# Mutating a nanobody against a DUF3842 family protein

The binder covered a mostly helical surface on a DUF3842 family protein from the Terrabacteria group. Three helical stretches and a short glycine loop formed the site, which mixed nonpolar side chains with polar and positively charged ones.

Target sequence: MVIAVIDGMGGGLGVQLVSLLSAQLASKVEIIALGTNALATNNMVRAGAHRGATGENAVIVSIRKVDLVTGPIGIVIPNAMMGEITPQIATAIAGCDARKVLLPVNQNHVEIIGLDARPMAAVIKDAVFRISEIVKEGAAQ

Starting nanobody: QLQLVESGGGLVQAGGSMRLSCAASRNYNSYWSGWHRQAPGKQRELVAKIILGMPFYADSVKGRFTISRDNTKNTVYLQMNSLKVEDTAVYYCAAVDNSNGERYWGQGTQVTVSS

Computed backbone of the complex, before any changes:
């Protein structure tokens, strides 16, 4: 199973996702870091991703070959992350066949109704738990 | 910037126990904590780490070692029980920045387990 962790800006959320995924699942999955910029990619690789690539075309090409995509919900919102999420990136991620596990973080001009206020650490743990369940389901087949 | 100081190492007989401490120079709630070790002639290896409050252990120490953290003292601990001669190594404290993955190391403390 191949998991893409996608992030931009400083990669902070992506670093936390990669770190926990790596600690919990690294023997069972390949983790690919996909950053919109080199800083985000490098930070995620340092955190434990098996490999990384940077930029719009790298994201678009790479997500066609992964089983699961995870990251902040902004990765499917055009012009998110101060424009680092191009419309092409957002469209490609949203439209790809990979399973998507997205974390609801604050986005300018986007309000998501029905979310409880929760510490980001708890949201990250829940996301990794859900990904772990998905990995187990794929192994049982 | 962030400085880590290990303490608590020394000589112990096989089957014994020892507790290592690692004090941080400042509040480091935004960092993960961990312990690594390097035996003579071998590469440094992970022993234990805490990520988002969750402990993880190398298979070789599982059930014998316990990692814990006291945020009020900016200190991470490694409780080592049922020590074996193969646990002899220099033990290094590590902290990893939650935002960028940057890693910081302590100076290391020697643990020697005699038969």
């Amino acid at each position: 199973m191949v998991i893409a962790v996608i992030d931009g800006m400083g990669g902070g959320l992506g670093v936390q996702l990669v770190s926990l995924l790596s600690a919990q699942l690294a023997s069972k999955v390949e983790i690919i870091a996909l950053g919109t910029n080199a800083l985000a990619t490098n930070n995620m690789v340092r955190a434990g991703a098996h490999r990384g690539a940077t930029g719009e075309n790298a994201v678009i090409v790479s997500i066609r070959k992964v089983d699961l995509v995870t990251g902040p919900i902004g990765i499917v919102i055009p012009n998110a992350m101060m424009g680092e999420i191009t419309p092409q990136i957002a469209t490609a991620i949203a439209g790809c066949d990979a399973r998507k596990v997205l974390l609801p973080v604050n986005q300018n001009h986007v309000e998501i109704i029905g979310l409880d206020a929760r510490p980001m650490a708890a949201v990250i743990k829940d996301a990794v738990f859900r990904i772990s369940e998905i990995v187990k389901e794929g192994a049982a087949q | 910037q962030l400085q880590l100081v290990e303490s608590g190492g020394g000589l112990v007989q096989a089957g014994g126990s020892m507790r290592l401490s690692c004090a941080a120079s400042r509040n480091y709630n935004s960092y993960w904590s961990g312990w690594h070790r390097q035996a003579p002639g071998k590469q440094r290896e992970l022993v234990a780490k805490i990520i988002l409050g969750m402990p993880f252990y190398a298979d070789s120490v599982k059930g014998r070692f316990t990692i814990s953290r006291d945020n009020t003292k900016n200190t991470v601990y490694l409780q080592m029980n049922s020590l074996k001669v193969e646990d002899t190594a220099v033990y290094y404290c590590a902290a990893v920045d939650n935002s960028n993955g940057e890693r910081y190391w302590g100076q290391g403390t020697q643990v020697t387990v005699s038969s």

All structures and outcomes here were predicted by computation, and none was checked by experiment. Numbering runs sequentially along each chain and follows no antibody scheme.

At the start, most contacts came from the binder's second binding loop, CDR2, which lay against target S19, L20, A23, Q24, A121, I124 and K125. CDR1 met target Q16 and S19, and CDR3 reached target N43. Each step was made from, and compared with, the best design so far, called the baseline.

## Step 1: I51V

The I51V variant was predicted to be a far worse binder than the baseline. In CDR2, I51 had rested against target S19 and L20, whereas the variant could not be placed reliably on the target. Valine is one carbon shorter, so the result suggested that this contact needed isoleucine's full reach.

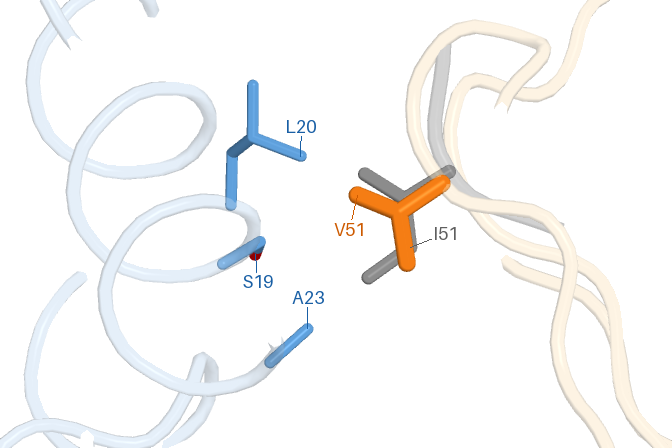
I51V overlaid on the baseline pose beside target S19, L20 and A23, with the old side chain gray, the new one orange and target residues blue. These views use one predicted model apiece and draw its polar contacts as dashes; the text follows the consensus of the predictions, so the two can differ.

## Step 2: F56M

With F56M, the binder was modelled to hold the target far more loosely. The CDR2 ring had covered target L20, A23 and Q24, and no dependable binding geometry emerged without it. Methionine is also nonpolar, but its flexible chain probably made a poor substitute for a broad, flat face against the helix.

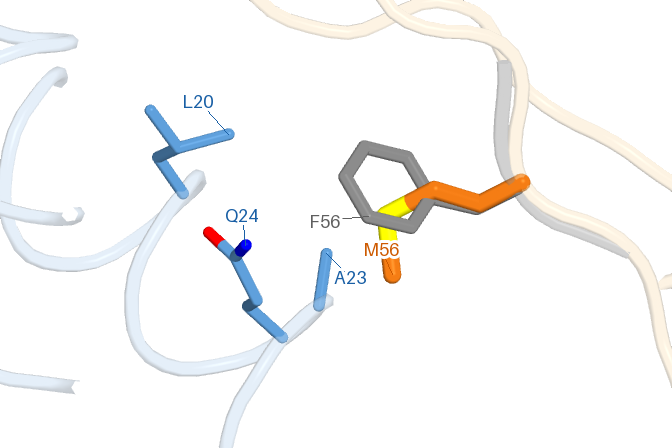
F56M overlaid on the baseline pose, with target L20, A23 and Q24.

## Step 3: L52H+D97Y

In the L52H+D97Y variant, predicted recognition of the target was far poorer. L52 in CDR2 had nestled against target A121, I124 and K125, with a backbone hydrogen bond to K125, while D97 in CDR3 had only grazed target V15. The new contacts were uncertain. A polar histidine may have suited leucine's largely nonpolar surroundings badly, but neither mutation was tested alone.

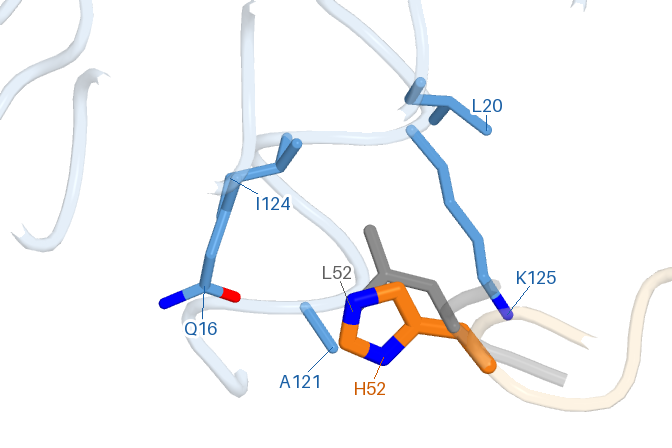
L52H overlaid on the baseline pose, near target A121, I124 and K125.

## Step 4: S33M

Modelling S33M suggested poorer binding. S33 in CDR1 had made no lasting contact with the target, and the variant's placement was uncertain, so the contacts did not explain the loss.

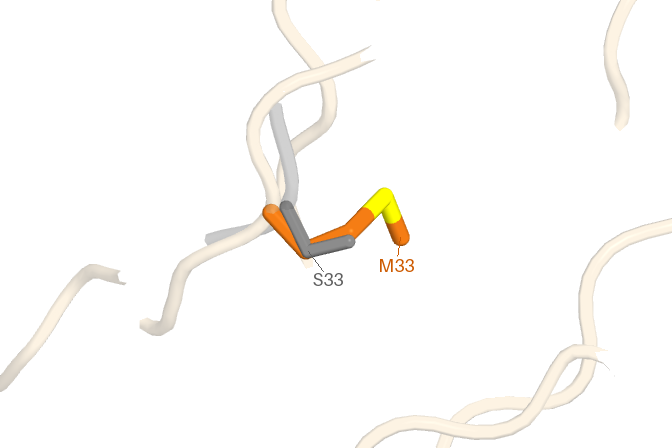
S33M, with no target residue near enough to be drawn.

## Step 5: W32V+L52Y

The W32V+L52Y variant was computed to be a much worse binder than the baseline. W32 in CDR1 had leaned on target Q16 and S19, and L52 on the helix carrying target I124. With one side chain shrunk and the other enlarged, no convincing complex emerged. Either change could have disturbed the fit.

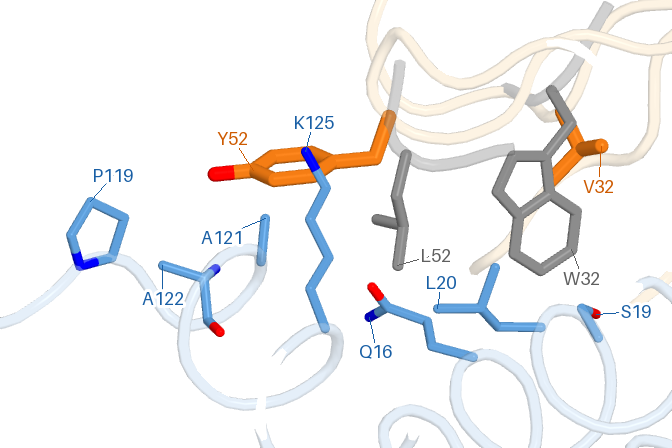
W32V+L52Y overlaid on the baseline pose, near target Q16, S19, L20, A121 and K125.

## Step 6: L52Y

With L52Y alone, the binder was again predicted to bind far more loosely. Leucine's contacts with target A121, I124 and K125 gave way to an unresolved interface, perhaps because the space could not take a rigid aromatic ring. This mutation was enough to account for the loss in step 5, leaving the effect of W32V unknown.

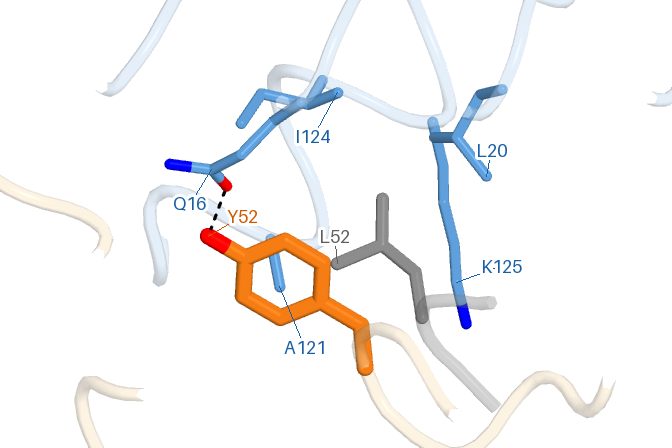
L52Y among target Q16, L20, A121, I124 and K125.

## Step 7: E102D

In the E102D variant, modelled recognition was much poorer than in the baseline. E102 in CDR3 had only brushed target R46, and the variant could not be positioned with confidence. Aspartate keeps the negative charge but may have fallen short of the arginine, although so light a contact did not readily explain so large a loss.

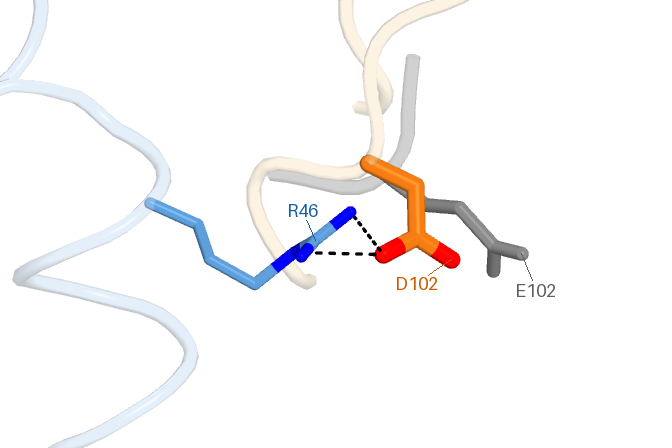
E102D beside target R46.

## Step 8: G101M

Modelling G101M suggested roughly unchanged binding, and the starting design remained the baseline. G101 in CDR3 had skimmed target V15, N43 and R46. Methionine settled against N43, R46 and A47, with a backbone hydrogen bond to R46. Elsewhere, binder L52 traded packing against target K125 for Q16, and binder N100 lost its packing against target N43. The gains and losses may have cancelled.

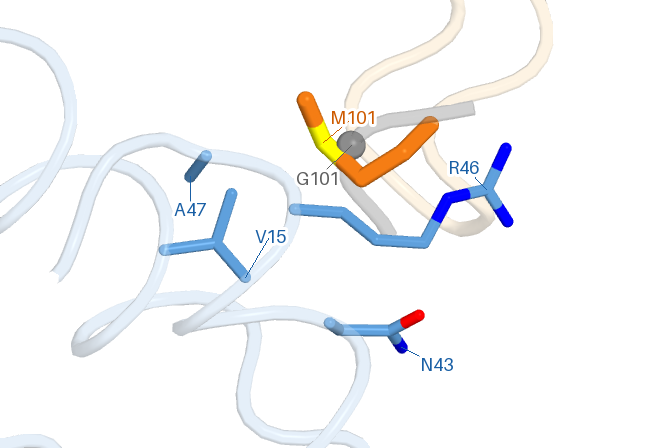
G101M with target V15, N43, R46 and A47.

## Step 9: N98L

The N98L variant was predicted to be a far better binder and became the baseline. N98 in CDR3 had made only glancing contact with target G12, V15 and Q16, whereas leucine fitted against all three. A nonpolar side chain plausibly suited this patch, where glycine leaves room and valine offers a hydrophobic partner.

Neighbouring contacts shifted too. Binder Y31 gained packing against target V15 and Q16, binder W32 drew back from target Q16 and S19, and binder L52 exchanged packing against target K125 for Q16.

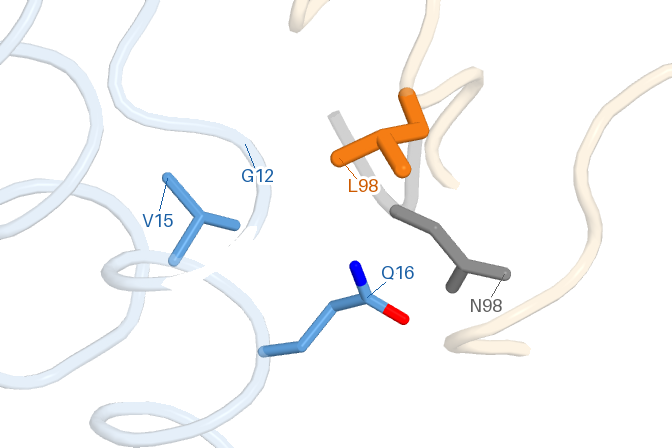
N98L with target G12, V15 and Q16.

## Step 10: Y28I+I51V

With Y28I+I51V, binding was expected to be far looser than in the new baseline. Y28 in CDR1 had lacked a stable target contact, while I51 had still lain against target S19 and L20. The variant's contacts could not be established. Step 1 made I51V the likelier cause, without clearing Y28I.

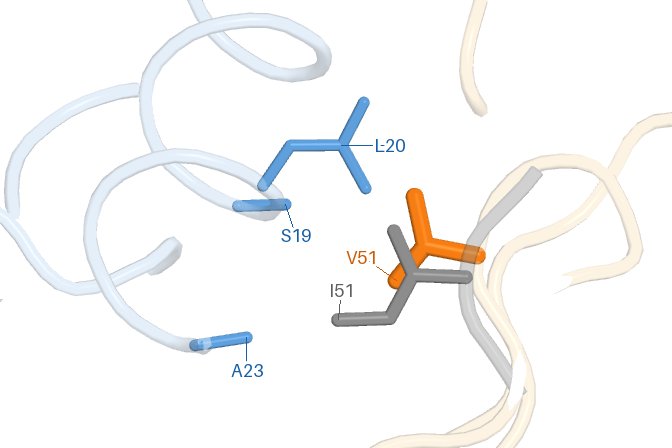
I51V beside target S19, L20 and A23.

## Step 11: F56Y+E102W

In the F56Y+E102W variant, computed recognition was far poorer. In the baseline, binder E102 now formed a salt bridge with target R46, and binder F56 still covered target L20, A23 and Q24. The variant yielded no trustworthy arrangement. Tryptophan removed the charge and tyrosine added a hydroxyl at a largely nonpolar contact, and either might have been costly.

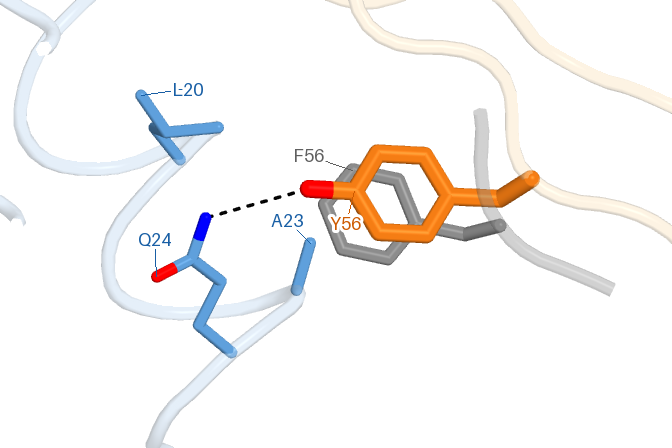
F56Y with target L20, A23 and Q24.

## Step 12: L52I+M54F

Modelling L52I+M54F suggested much poorer binding. L52 had touched target Q16 and I124 and kept its backbone hydrogen bond to K125, while M54, also in CDR2, had spanned target L20 and K125. Both replacements were hydrophobic, yet the variant's position was unresolved. Shape therefore seemed to matter at one or both sites.

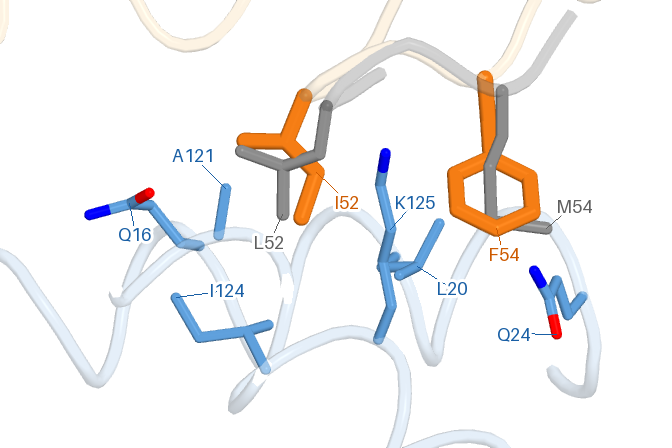
L52I+M54F near target Q16, L20, I124 and K125.

## Step 13: W32N+G101A

The W32N+G101A variant was predicted to be a better binder, and both mutations joined N98L in the baseline. Binder position 32 only grazed target S19 before and after. G101 had made a backbone hydrogen bond to target R46; A101 instead sat against target R46 and A47, and binder N100 gained a backbone bond to R46. Binder Y31 lost its packing against target V15 and Q16, as did binder L52 against Q16.

Alanine's methyl group may have improved the fit. However, methionine had reached the same residues in an earlier baseline without a net gain, and neither mutation here could be credited alone.

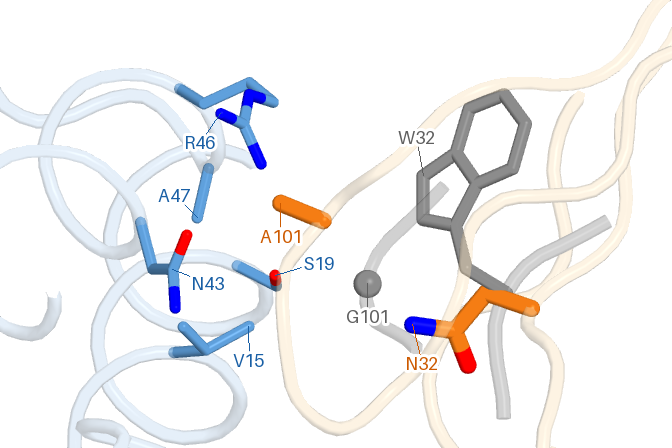
W32N+G101A with the old binder overlaid on the new pose, beside target V15, S19, N43, R46 and A47.

## Step 14: M54E+F56H

With M54E+F56H, the binder was modelled to attach far more loosely. M54 and F56 had shared target L20, with M54 also reaching K125 and F56 reaching A23 and Q24. No reliable complex emerged. Glutamate could in principle pair with the lysine, but putting polar groups around target L20 probably cost more.

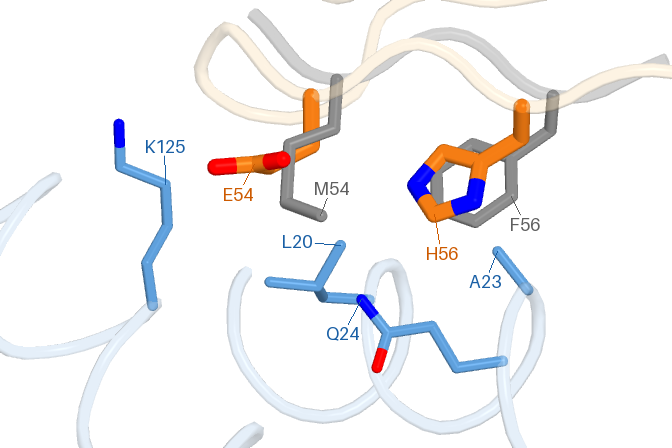
M54E+F56H with target L20, A23, Q24 and K125.

## Step 15: L52D+N100K

In the L52D+N100K variant, predicted recognition was far poorer than in the baseline. L52 had rested on target I124 with a backbone hydrogen bond to K125, and N100 had made its backbone bond to target R46. The new contacts remained undefined. Aspartate may have spoiled a hydrophobic contact, lysine may have been repelled by the arginine, or both.

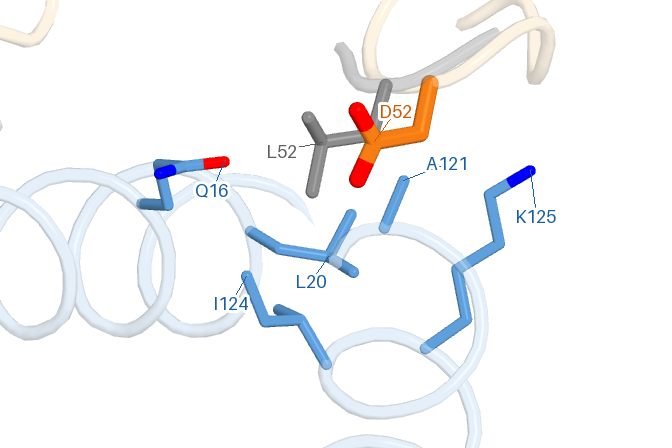
L52D overlaid on the baseline pose, near target A121, I124 and K125.

## The final design and what the predictions favored

The best design carried W32N+N98L+G101A. It was predicted to bind far better than the start, with moderate confidence in the modelled interface.

Final sequence: QLQLVESGGGLVQAGGSMRLSCAASRNYNSYNSGWHRQAPGKQRELVAKIILGMPFYADSVKGRFTISRDNTKNTVYLQMNSLKVEDTAVYYCAAVDLSNAERYWGQGTQVTVSS

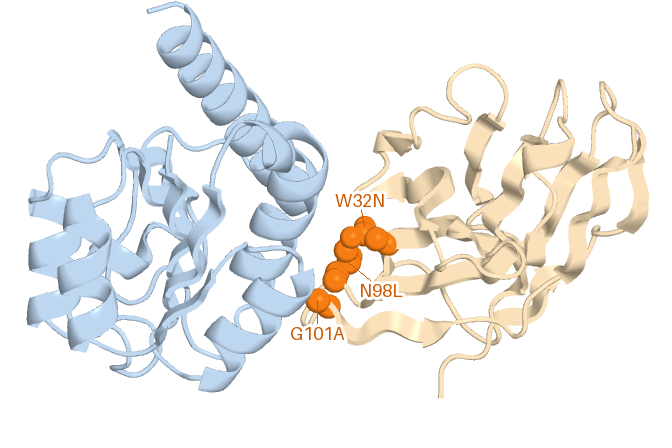
The final complex, with the target pale blue, the binder pale orange and the side chains changed by W32N+N98L+G101A as orange spheres.

The predictions favored a closely fitted, hydrophobic CDR2. Binder I51, M54 and F56 gathered around target L20, while binder L52 met target I124 and made a backbone hydrogen bond to K125. In CDR3, the clearest gain came from leucine at 98, near target G12, V15 and Q16, although only its packing against Q16 persisted in the final design. Around target R46, the preferred design had a backbone hydrogen bond from N100, a small nonpolar A101 and glutamate retained at 102. It did not need tryptophan at binder position 32.

The predictions argued against shortening binder I51 or E102, replacing F56 with methionine, or introducing the bulk of L52Y or S33M. Every variant that altered CDR2 fared far worse, whether its mutations were polar or conservative. The favored approach was to preserve that loop and add nonpolar contact where CDR3 met the target only lightly, above all at position 98.